The binder covers a long, mostly helical face of a methyl-accepting chemotaxis protein from Eisenbergiella. Two helical stretches of the target form this surface, which mixes small and aliphatic side chains with polar and charged ones. The starting design, a 69-residue minibinder, lays two helices along it. Every structure and outcome described here comes from computational prediction, and none has been measured.

Target sequence: MDVRDESSLLKEMASGNFNVHSNFESSYVGELKQLLLSMHEINVRMSGTLLQIRQASAEVASGSEQVASGAQSLARGAPEQAVSVEEVSSTISGISVRVEKNARNAKQADVEAQNRRSY

Starting binder sequence: SDEIEELKKAFESFLKSSKKQKKIAKELIEDLDDDDDDDDEEFEEILKENYENSEQIIDEAEKVIKILS

Each variant is made from the running best, initially the starting design, and compared with it. Swapped residues always belong to the binder, and the partners they touch belong to the target.

The first variant swaps Glu42 to Arg and Leu47 to Lys. Glu42 lies near the like charge of target Glu112, while Leu47 grazes Ile53 and Ala109. The pair is predicted to be deleterious, and no reliable complex emerges. Placing a charged lysine beside nonpolar residues may cost more than relieving the repulsion gains.

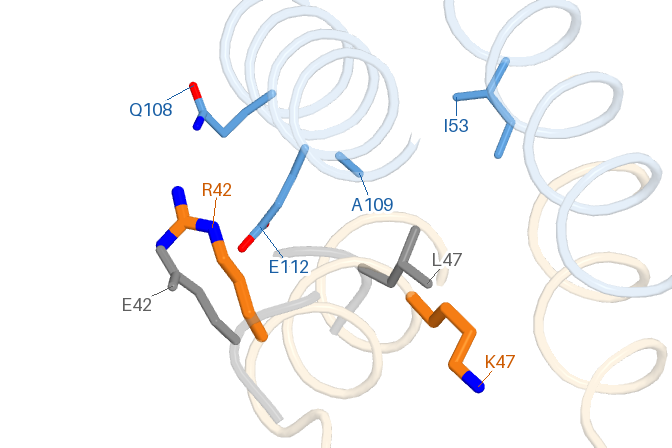
Glu42 to Arg and Leu47 to Lys near target Ile53, Ala109 and Glu112, with old side chains gray, new ones orange and target residues blue. Here and below, any dashes link polar atoms that lie close in one sampled model; the discussion ignores those that don't recur across predictions.

The next changes Leu32, which has no consistent partner, to Tyr, and Glu60, which rests on target Thr91 and Ile95, to Val. Predicted binding is weaker, and the binder's placement becomes uncertain. Valine's modest helix propensity could contribute, but either swap may be responsible.

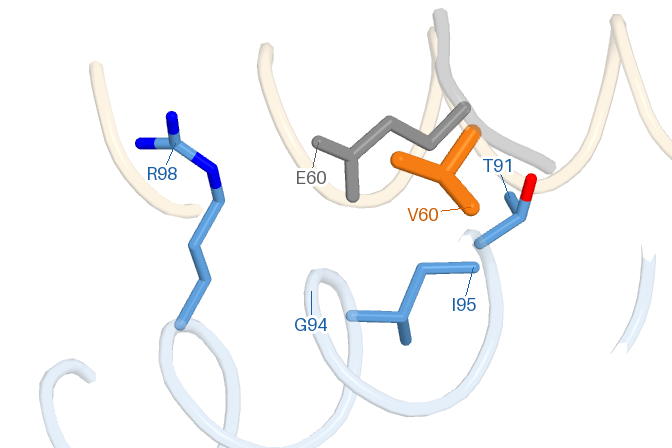
Glu60 to Val, overlaid on the earlier design's pose, near target Thr91, Ile95 and Arg98.

Asn50 to Ile alters a second-helix residue that lies against target Asn102 and shares a backbone hydrogen bond with it. This swap is predicted to be beneficial and enters the running best. Ile50 keeps both interactions and adds Ile53, Asn105 and Ala106, suggesting that a nonpolar side chain better fills the space between the target's helices.

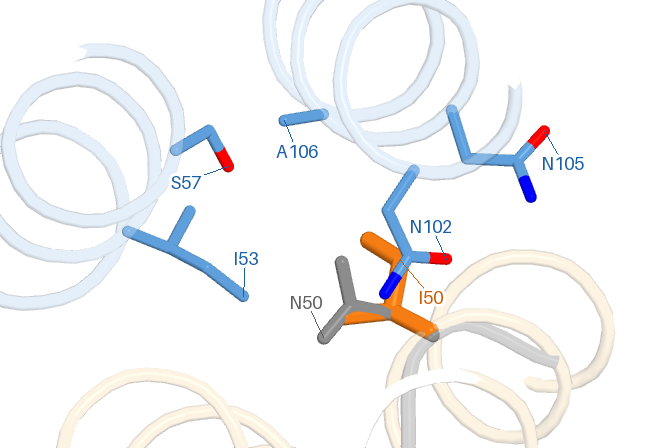
Asn50 to Ile among target Ile53, Asn102, Asn105 and Ala106.

Phe43 to Tyr is tried with Asn53 to Ser. The phenyl ring contacts target Met46, Leu50, Ala109, Ala113 and Arg116, and the asparagine hydrogen-bonds to Arg98 and Asn102. The variant is inferior by the score and has no dependable pose. The added hydroxyl may suit this largely nonpolar patch poorly, or serine may be too short to keep the hydrogen bonds.

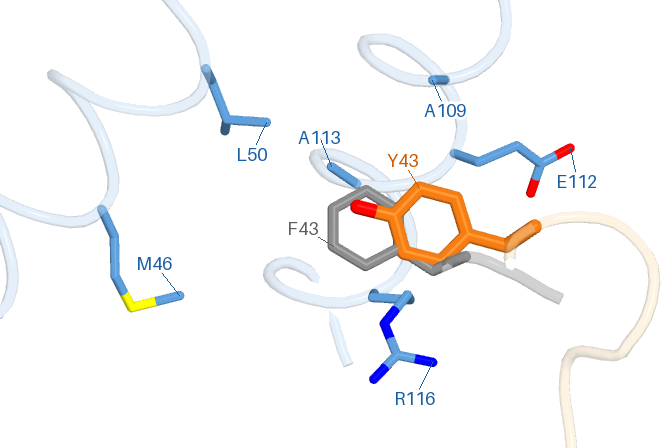
Phe43 to Tyr near target Met46, Leu50, Ala109 and Arg116.

Another variant returns Ile50 to Asn and swaps Glu52 to Asp. Ile50 touches target Ile53, Asn102, Asn105 and Ala106, whereas Glu52 makes no regular contact. Predicted binding weakens. Asn50 retains only Asn102 and Asp52 finds no partner, so the lost isoleucine packing is the likelier cause, in agreement with the earlier single swap.

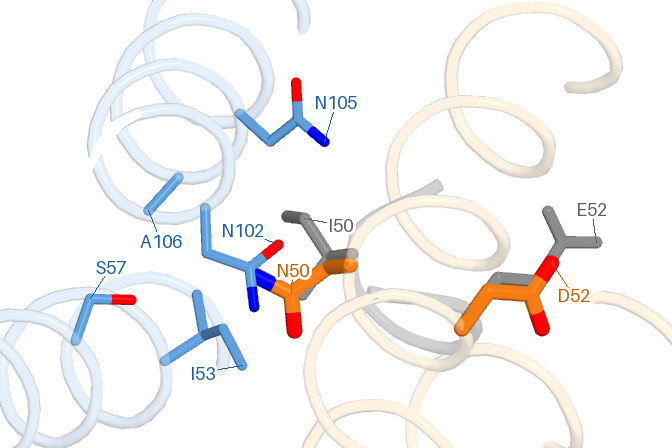
Ile50 to Asn and Glu52 to Asp, shown with target Ile53, Asn102, Asn105 and Ala106.

Gln56 to Glu and Leu68 to Phe affect residues that lean on target Arg98 and brush Val88, respectively. Together they are predicted to be deleterious, leaving the binding mode unresolved. Glutamate might have paired with the arginine and phenylalanine might crowd the helix end, but no contacts are available to explain the result.

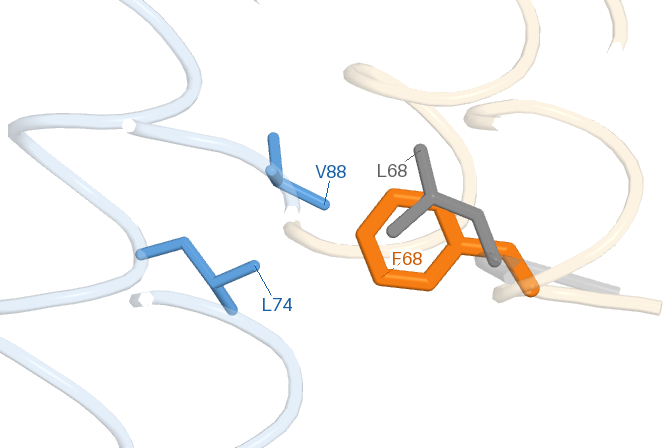
Leu68 to Phe near target Leu74 and Val88.

In the first helix, Phe11 and Phe14 both go to Ala. Phe11 covers target Val67 and Ile92, and Phe14 spans Val60, Gly63, Ser64, Ile95 and Val99. Predicted binding is weaker, with no trustworthy arrangement of the chains. Two methyl groups presumably leave too much of this hydrophobic groove empty.

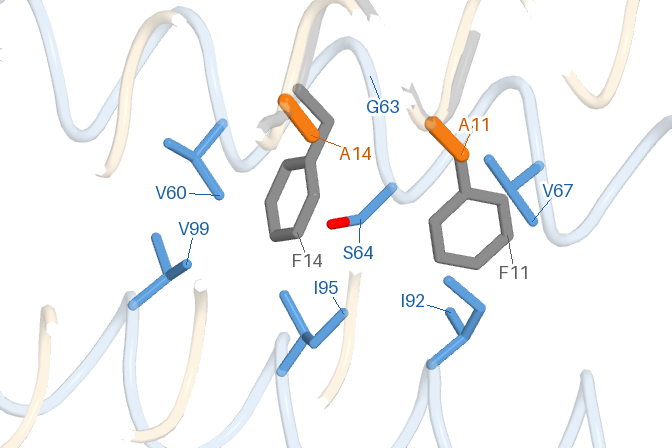
Phe11 and Phe14 to Ala beside target Val60, Val67, Ile92, Ile95 and Val99.

Asp40, which forms a salt bridge with target Arg116, is swapped to Asn. The change is predicted to be neutral and is not kept. Asn40 hydrogen-bonds to the same arginine, so an uncharged polar partner appears sufficient.

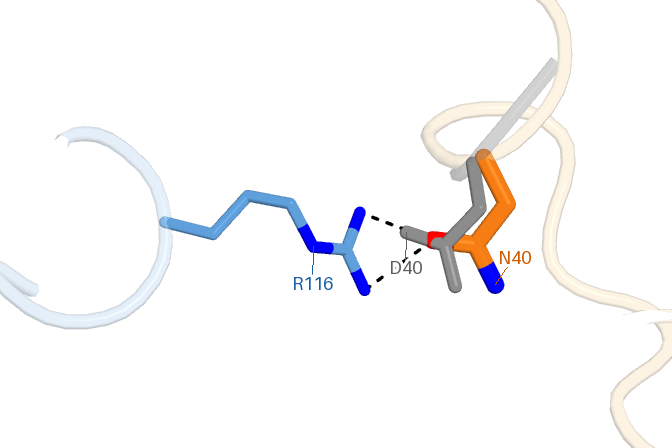
Asp40 to Asn beside target Arg116.

Ser18 to Thr accompanies Glu60 to Asp. The serine just reaches target Val60, and the glutamate lies on Thr91 and Ile95. Predicted binding is stronger, and both swaps pass into the running best. The new residues touch the same partners as the old, so the contacts neither explain the gain nor assign it to one swap.

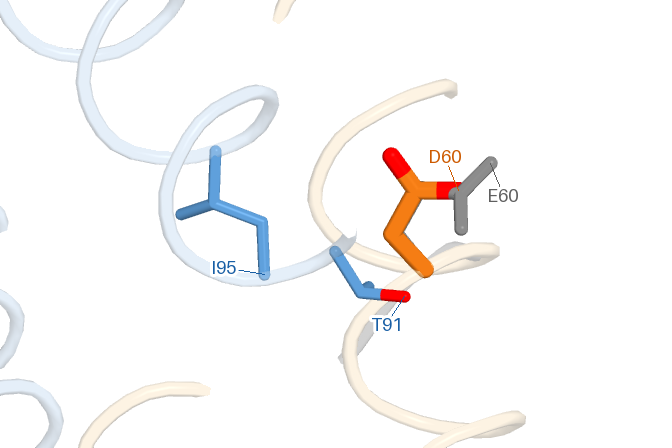
Glu60 to Asp beside target Thr91 and Ile95.

Phe14 to Leu replaces the ring lying across target Val60, Gly63, Ser64, Ile95 and Val99. Predicted binding is essentially unchanged, and Phe14 stays. Leucine reaches Val60, Gly63, Val67 and Ile95, which suggests that aliphatic bulk can stand in for the ring.

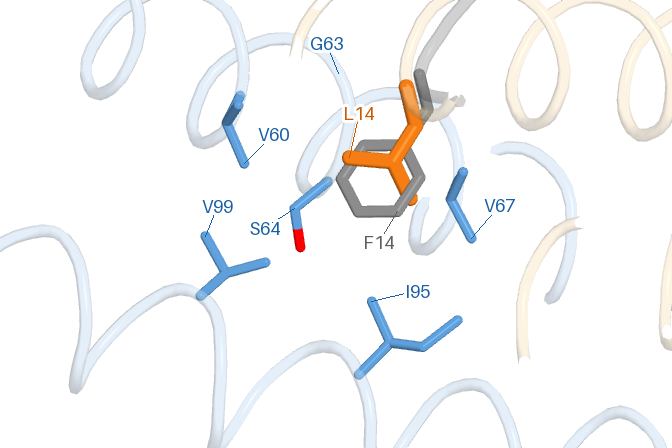
Phe14 to Leu among target Val60, Gly63, Val67, Ile95 and Val99.

Asp31 to Ser and Glu49 to Asn involve a salt bridge to target Arg45 and a hydrogen bond to Asn105, respectively. The pair is predicted to be neutral and is set aside. Ser31 has no lasting contact and Asn49 only skims Asn102 and Asn105. Both original interactions seem dispensable, perhaps because water competes for them.

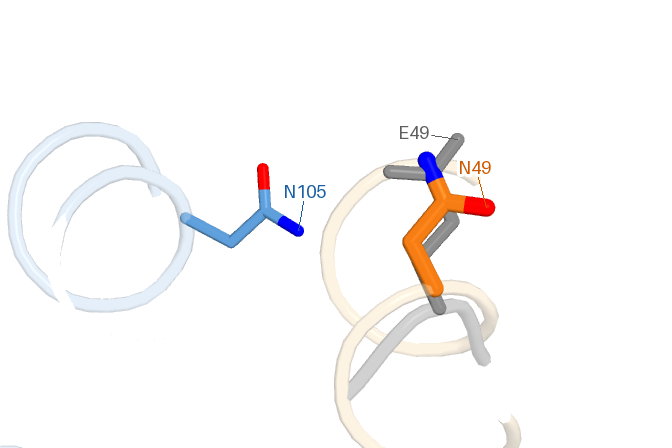
Glu49 to Asn beside target Asn105.

Glu3, in faint contact with target Ser73, becomes Gln, while Phe43, now against Leu50, Ala109, Glu112 and Ala113, becomes Met. The variant is level with the running best by the score and is not adopted. Gln3 remains marginal, and Met43 keeps all those partners except Leu50, so a flexible nonpolar chain apparently suffices.

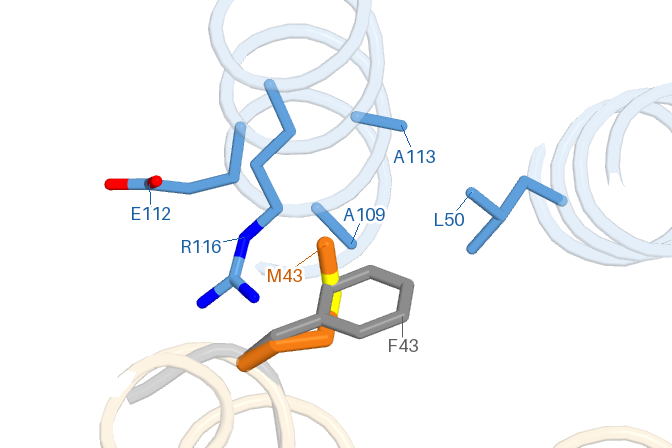
Phe43 to Met near target Leu50, Ala109, Glu112 and Ala113.

Phe11 to Tyr adds a hydroxyl to the ring that sits on target Val67 and Ile92. This is predicted to be deleterious. Tyr11 keeps both contacts, so the penalty may come from placing a polar group in a nonpolar groove. The salt bridge from binder Asp31 to target Arg45 also disappears, but its loss was tolerated earlier.

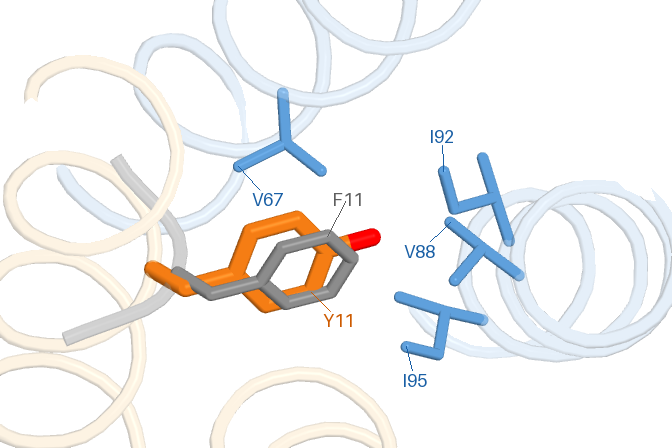
Phe11 to Tyr among target Val67, Val88, Ile92 and Ile95.

Phe11 to Met is then combined with Gln21 to Leu. Phe11 covers target Val67 and Ile92, while Gln21 touches Ala56 and Val60 and hydrogen-bonds to Ser57. The combination is superior by the score and becomes the running best. Met11 holds Val67, Leu21 trades the hydrogen bond for contact with Ile53, and binder Lys63 gains contact with target Glu87. Leucine plausibly matches its nonpolar surroundings better, although neither swap is tested alone.

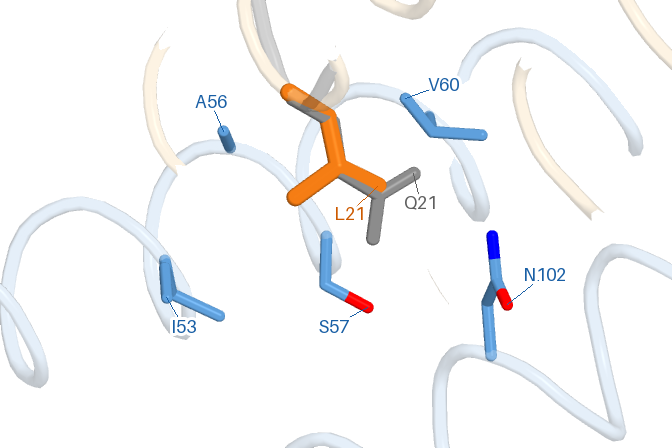
Gln21 to Leu near target Ile53, Ala56, Ser57 and Val60.

Phe14 to Gln is paired with Asp40 to Leu. The ring contacts target Val60, Gly63, Ser64, Val67, Ile95 and Val99, and the aspartate pairs with Arg116. Predicted binding is weaker. Gln14 hydrogen-bonds to the backbone of Val60 and Ser64 but packs only against Gly63 and Ser64, while Leu40 hardly meets the arginine. Lost hydrophobic cover, the lost polar partner for Arg116, or both could account for this.

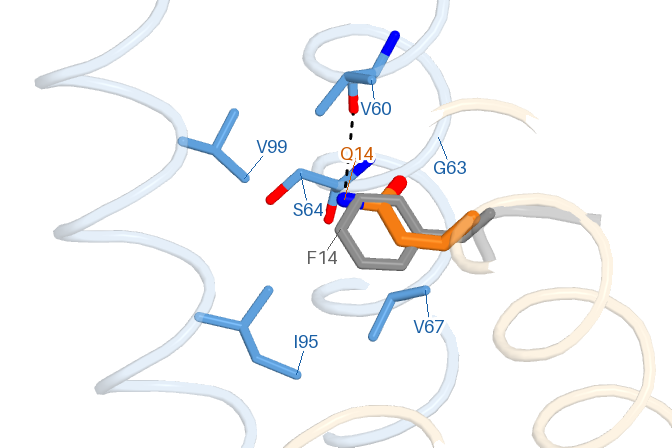
Phe14 to Gln among target Val60, Gly63, Ser64, Val67, Ile95 and Val99.

Ile24 and Phe43 are each swapped to Leu. Ile24 rests on target Gln52 and Ile53, and Phe43 on Met46, Leu50, Ala109 and Glu112. The pair is predicted to be beneficial and is carried forward. Leu24 keeps its partners and Leu43 retains only Ala109 and Glu112, while binder Ile46 gains Glu112. These contacts offer no clear explanation, though leucine's high helix propensity or a subtly better fit may help.

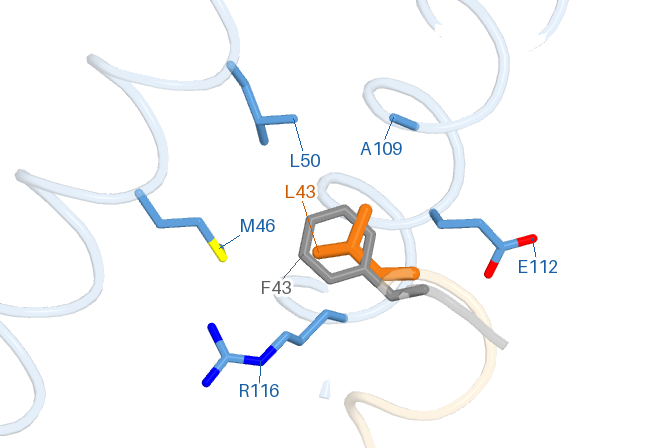
Phe43 to Leu near target Met46, Leu50, Ala109 and Glu112.

Phe14 to Leu recurs in this new background, where the ring touches target Val60, Gly63, Ser64, Val67, Ile95 and Val99. The swap is again predicted to be neutral, and Phe14 is retained. Leu14 contacts only Val60, Gly63 and Val67, but binder Ala10 and Ser17 pick up target Val67 and Glu59, possibly compensating.

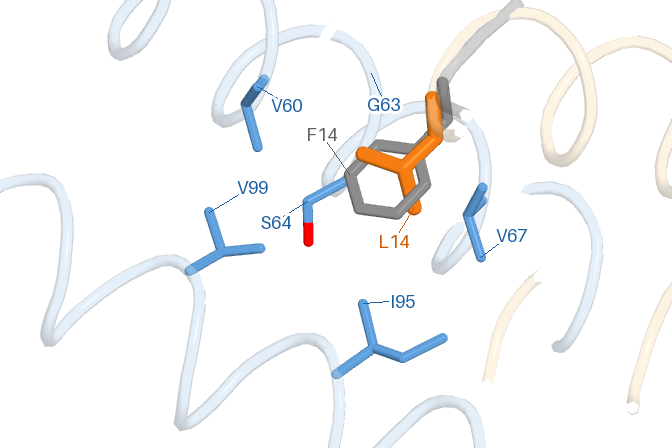
Phe14 to Leu in the updated binder, near target Val60, Gly63, Val67 and Ile95.

Ile50 to Arg comes with Lys63 to Gln. The isoleucine lies against target Asn102, Asn105 and Ala106, and the lysine forms a salt bridge with Glu87. Predicted binding falls below that of the running best. Arg50 reaches across to hydrogen-bond with Ser57 but leaves Asn102, which also loses its hydrogen bond to binder Ser54. Gln63 keeps only a hydrogen bond to Glu87. A bulky charge between the target's helices and the missing salt bridge are both plausible costs.

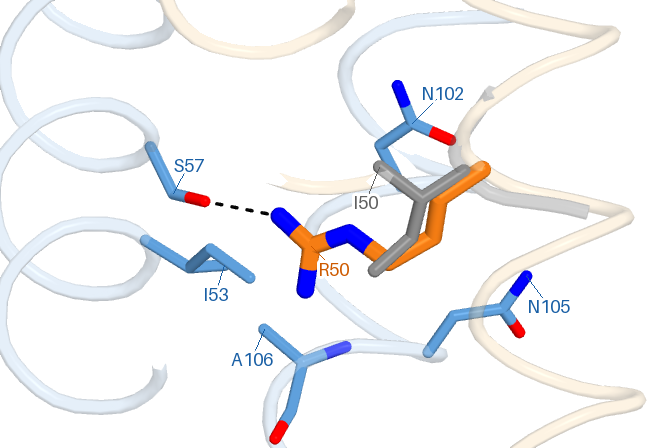
Ile50 to Arg among target Ser57, Asn102, Asn105 and Ala106.

Ile50 to Val and Lys63 to Arg start from the same contacts, with target Asn102, Asn105 and Ala106 for the former and Glu87 for the latter. This pair is predicted to be neutral and is not retained. Val50 gives up Ala106 but makes a backbone hydrogen bond with Asn102, and Arg63 preserves the salt bridge while hydrogen-bonding to Thr91. Conserving the chemistry at both sites probably explains the tolerance.

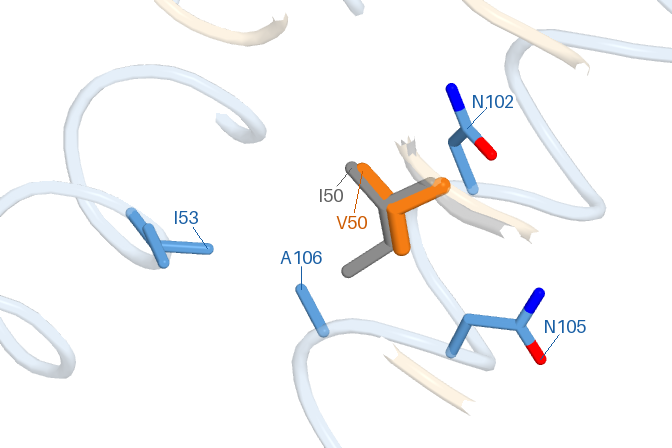
Ile50 to Val near target Asn102, Asn105 and Ala106.

The best design overall is the variant that introduced Leu24 and Leu43, which also carries Met11, Thr18, Leu21, Ile50 and Asp60. Its predicted binding is far stronger than that of the starting design, and its interface is modelled with confidence.

Final binder sequence: SDEIEELKKAMESFLKSTKKLKKLAKELIEDLDDDDDDDDEELEEILKEIYENSEQIIDDAEKVIKILS

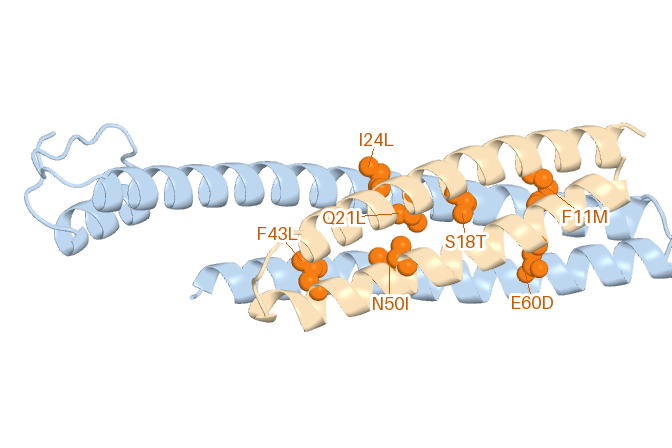
The whole final complex, with the target pale blue, the binder pale orange and side chains that differ from the start as orange spheres.

Against this target, the predictions favor a continuous nonpolar stripe along the binder's first helix. Position 11 takes Met or Phe over target Val67 and Ile92, position 14 takes Phe or Leu over Val60 and Gly63, and leucines at 21 and 24 flank target Ile53. On the second helix, the clearest preference is for a branched nonpolar residue at 50, Ile or probably Val, against target Asn102 and Asn105. Position 43 accepts Leu, Met or Phe over target Ala109 and Glu112.

Polar contacts appear more forgiving. Binder position 40 can offer Asp or Asn to target Arg116, and position 63 Lys or Arg to Glu87, while Asn53 and Ser54 hydrogen-bond to target Asn102 in the final model. The predictions disfavor Tyr at binder position 11, Asn at 50, and alanines at 11 and 14 together. Less certainly, since each came with a second swap, they also argue against Gln at 14, Tyr at 43, Lys at 47 and Arg at 50, all of which bring polar groups to largely nonpolar parts of the interface.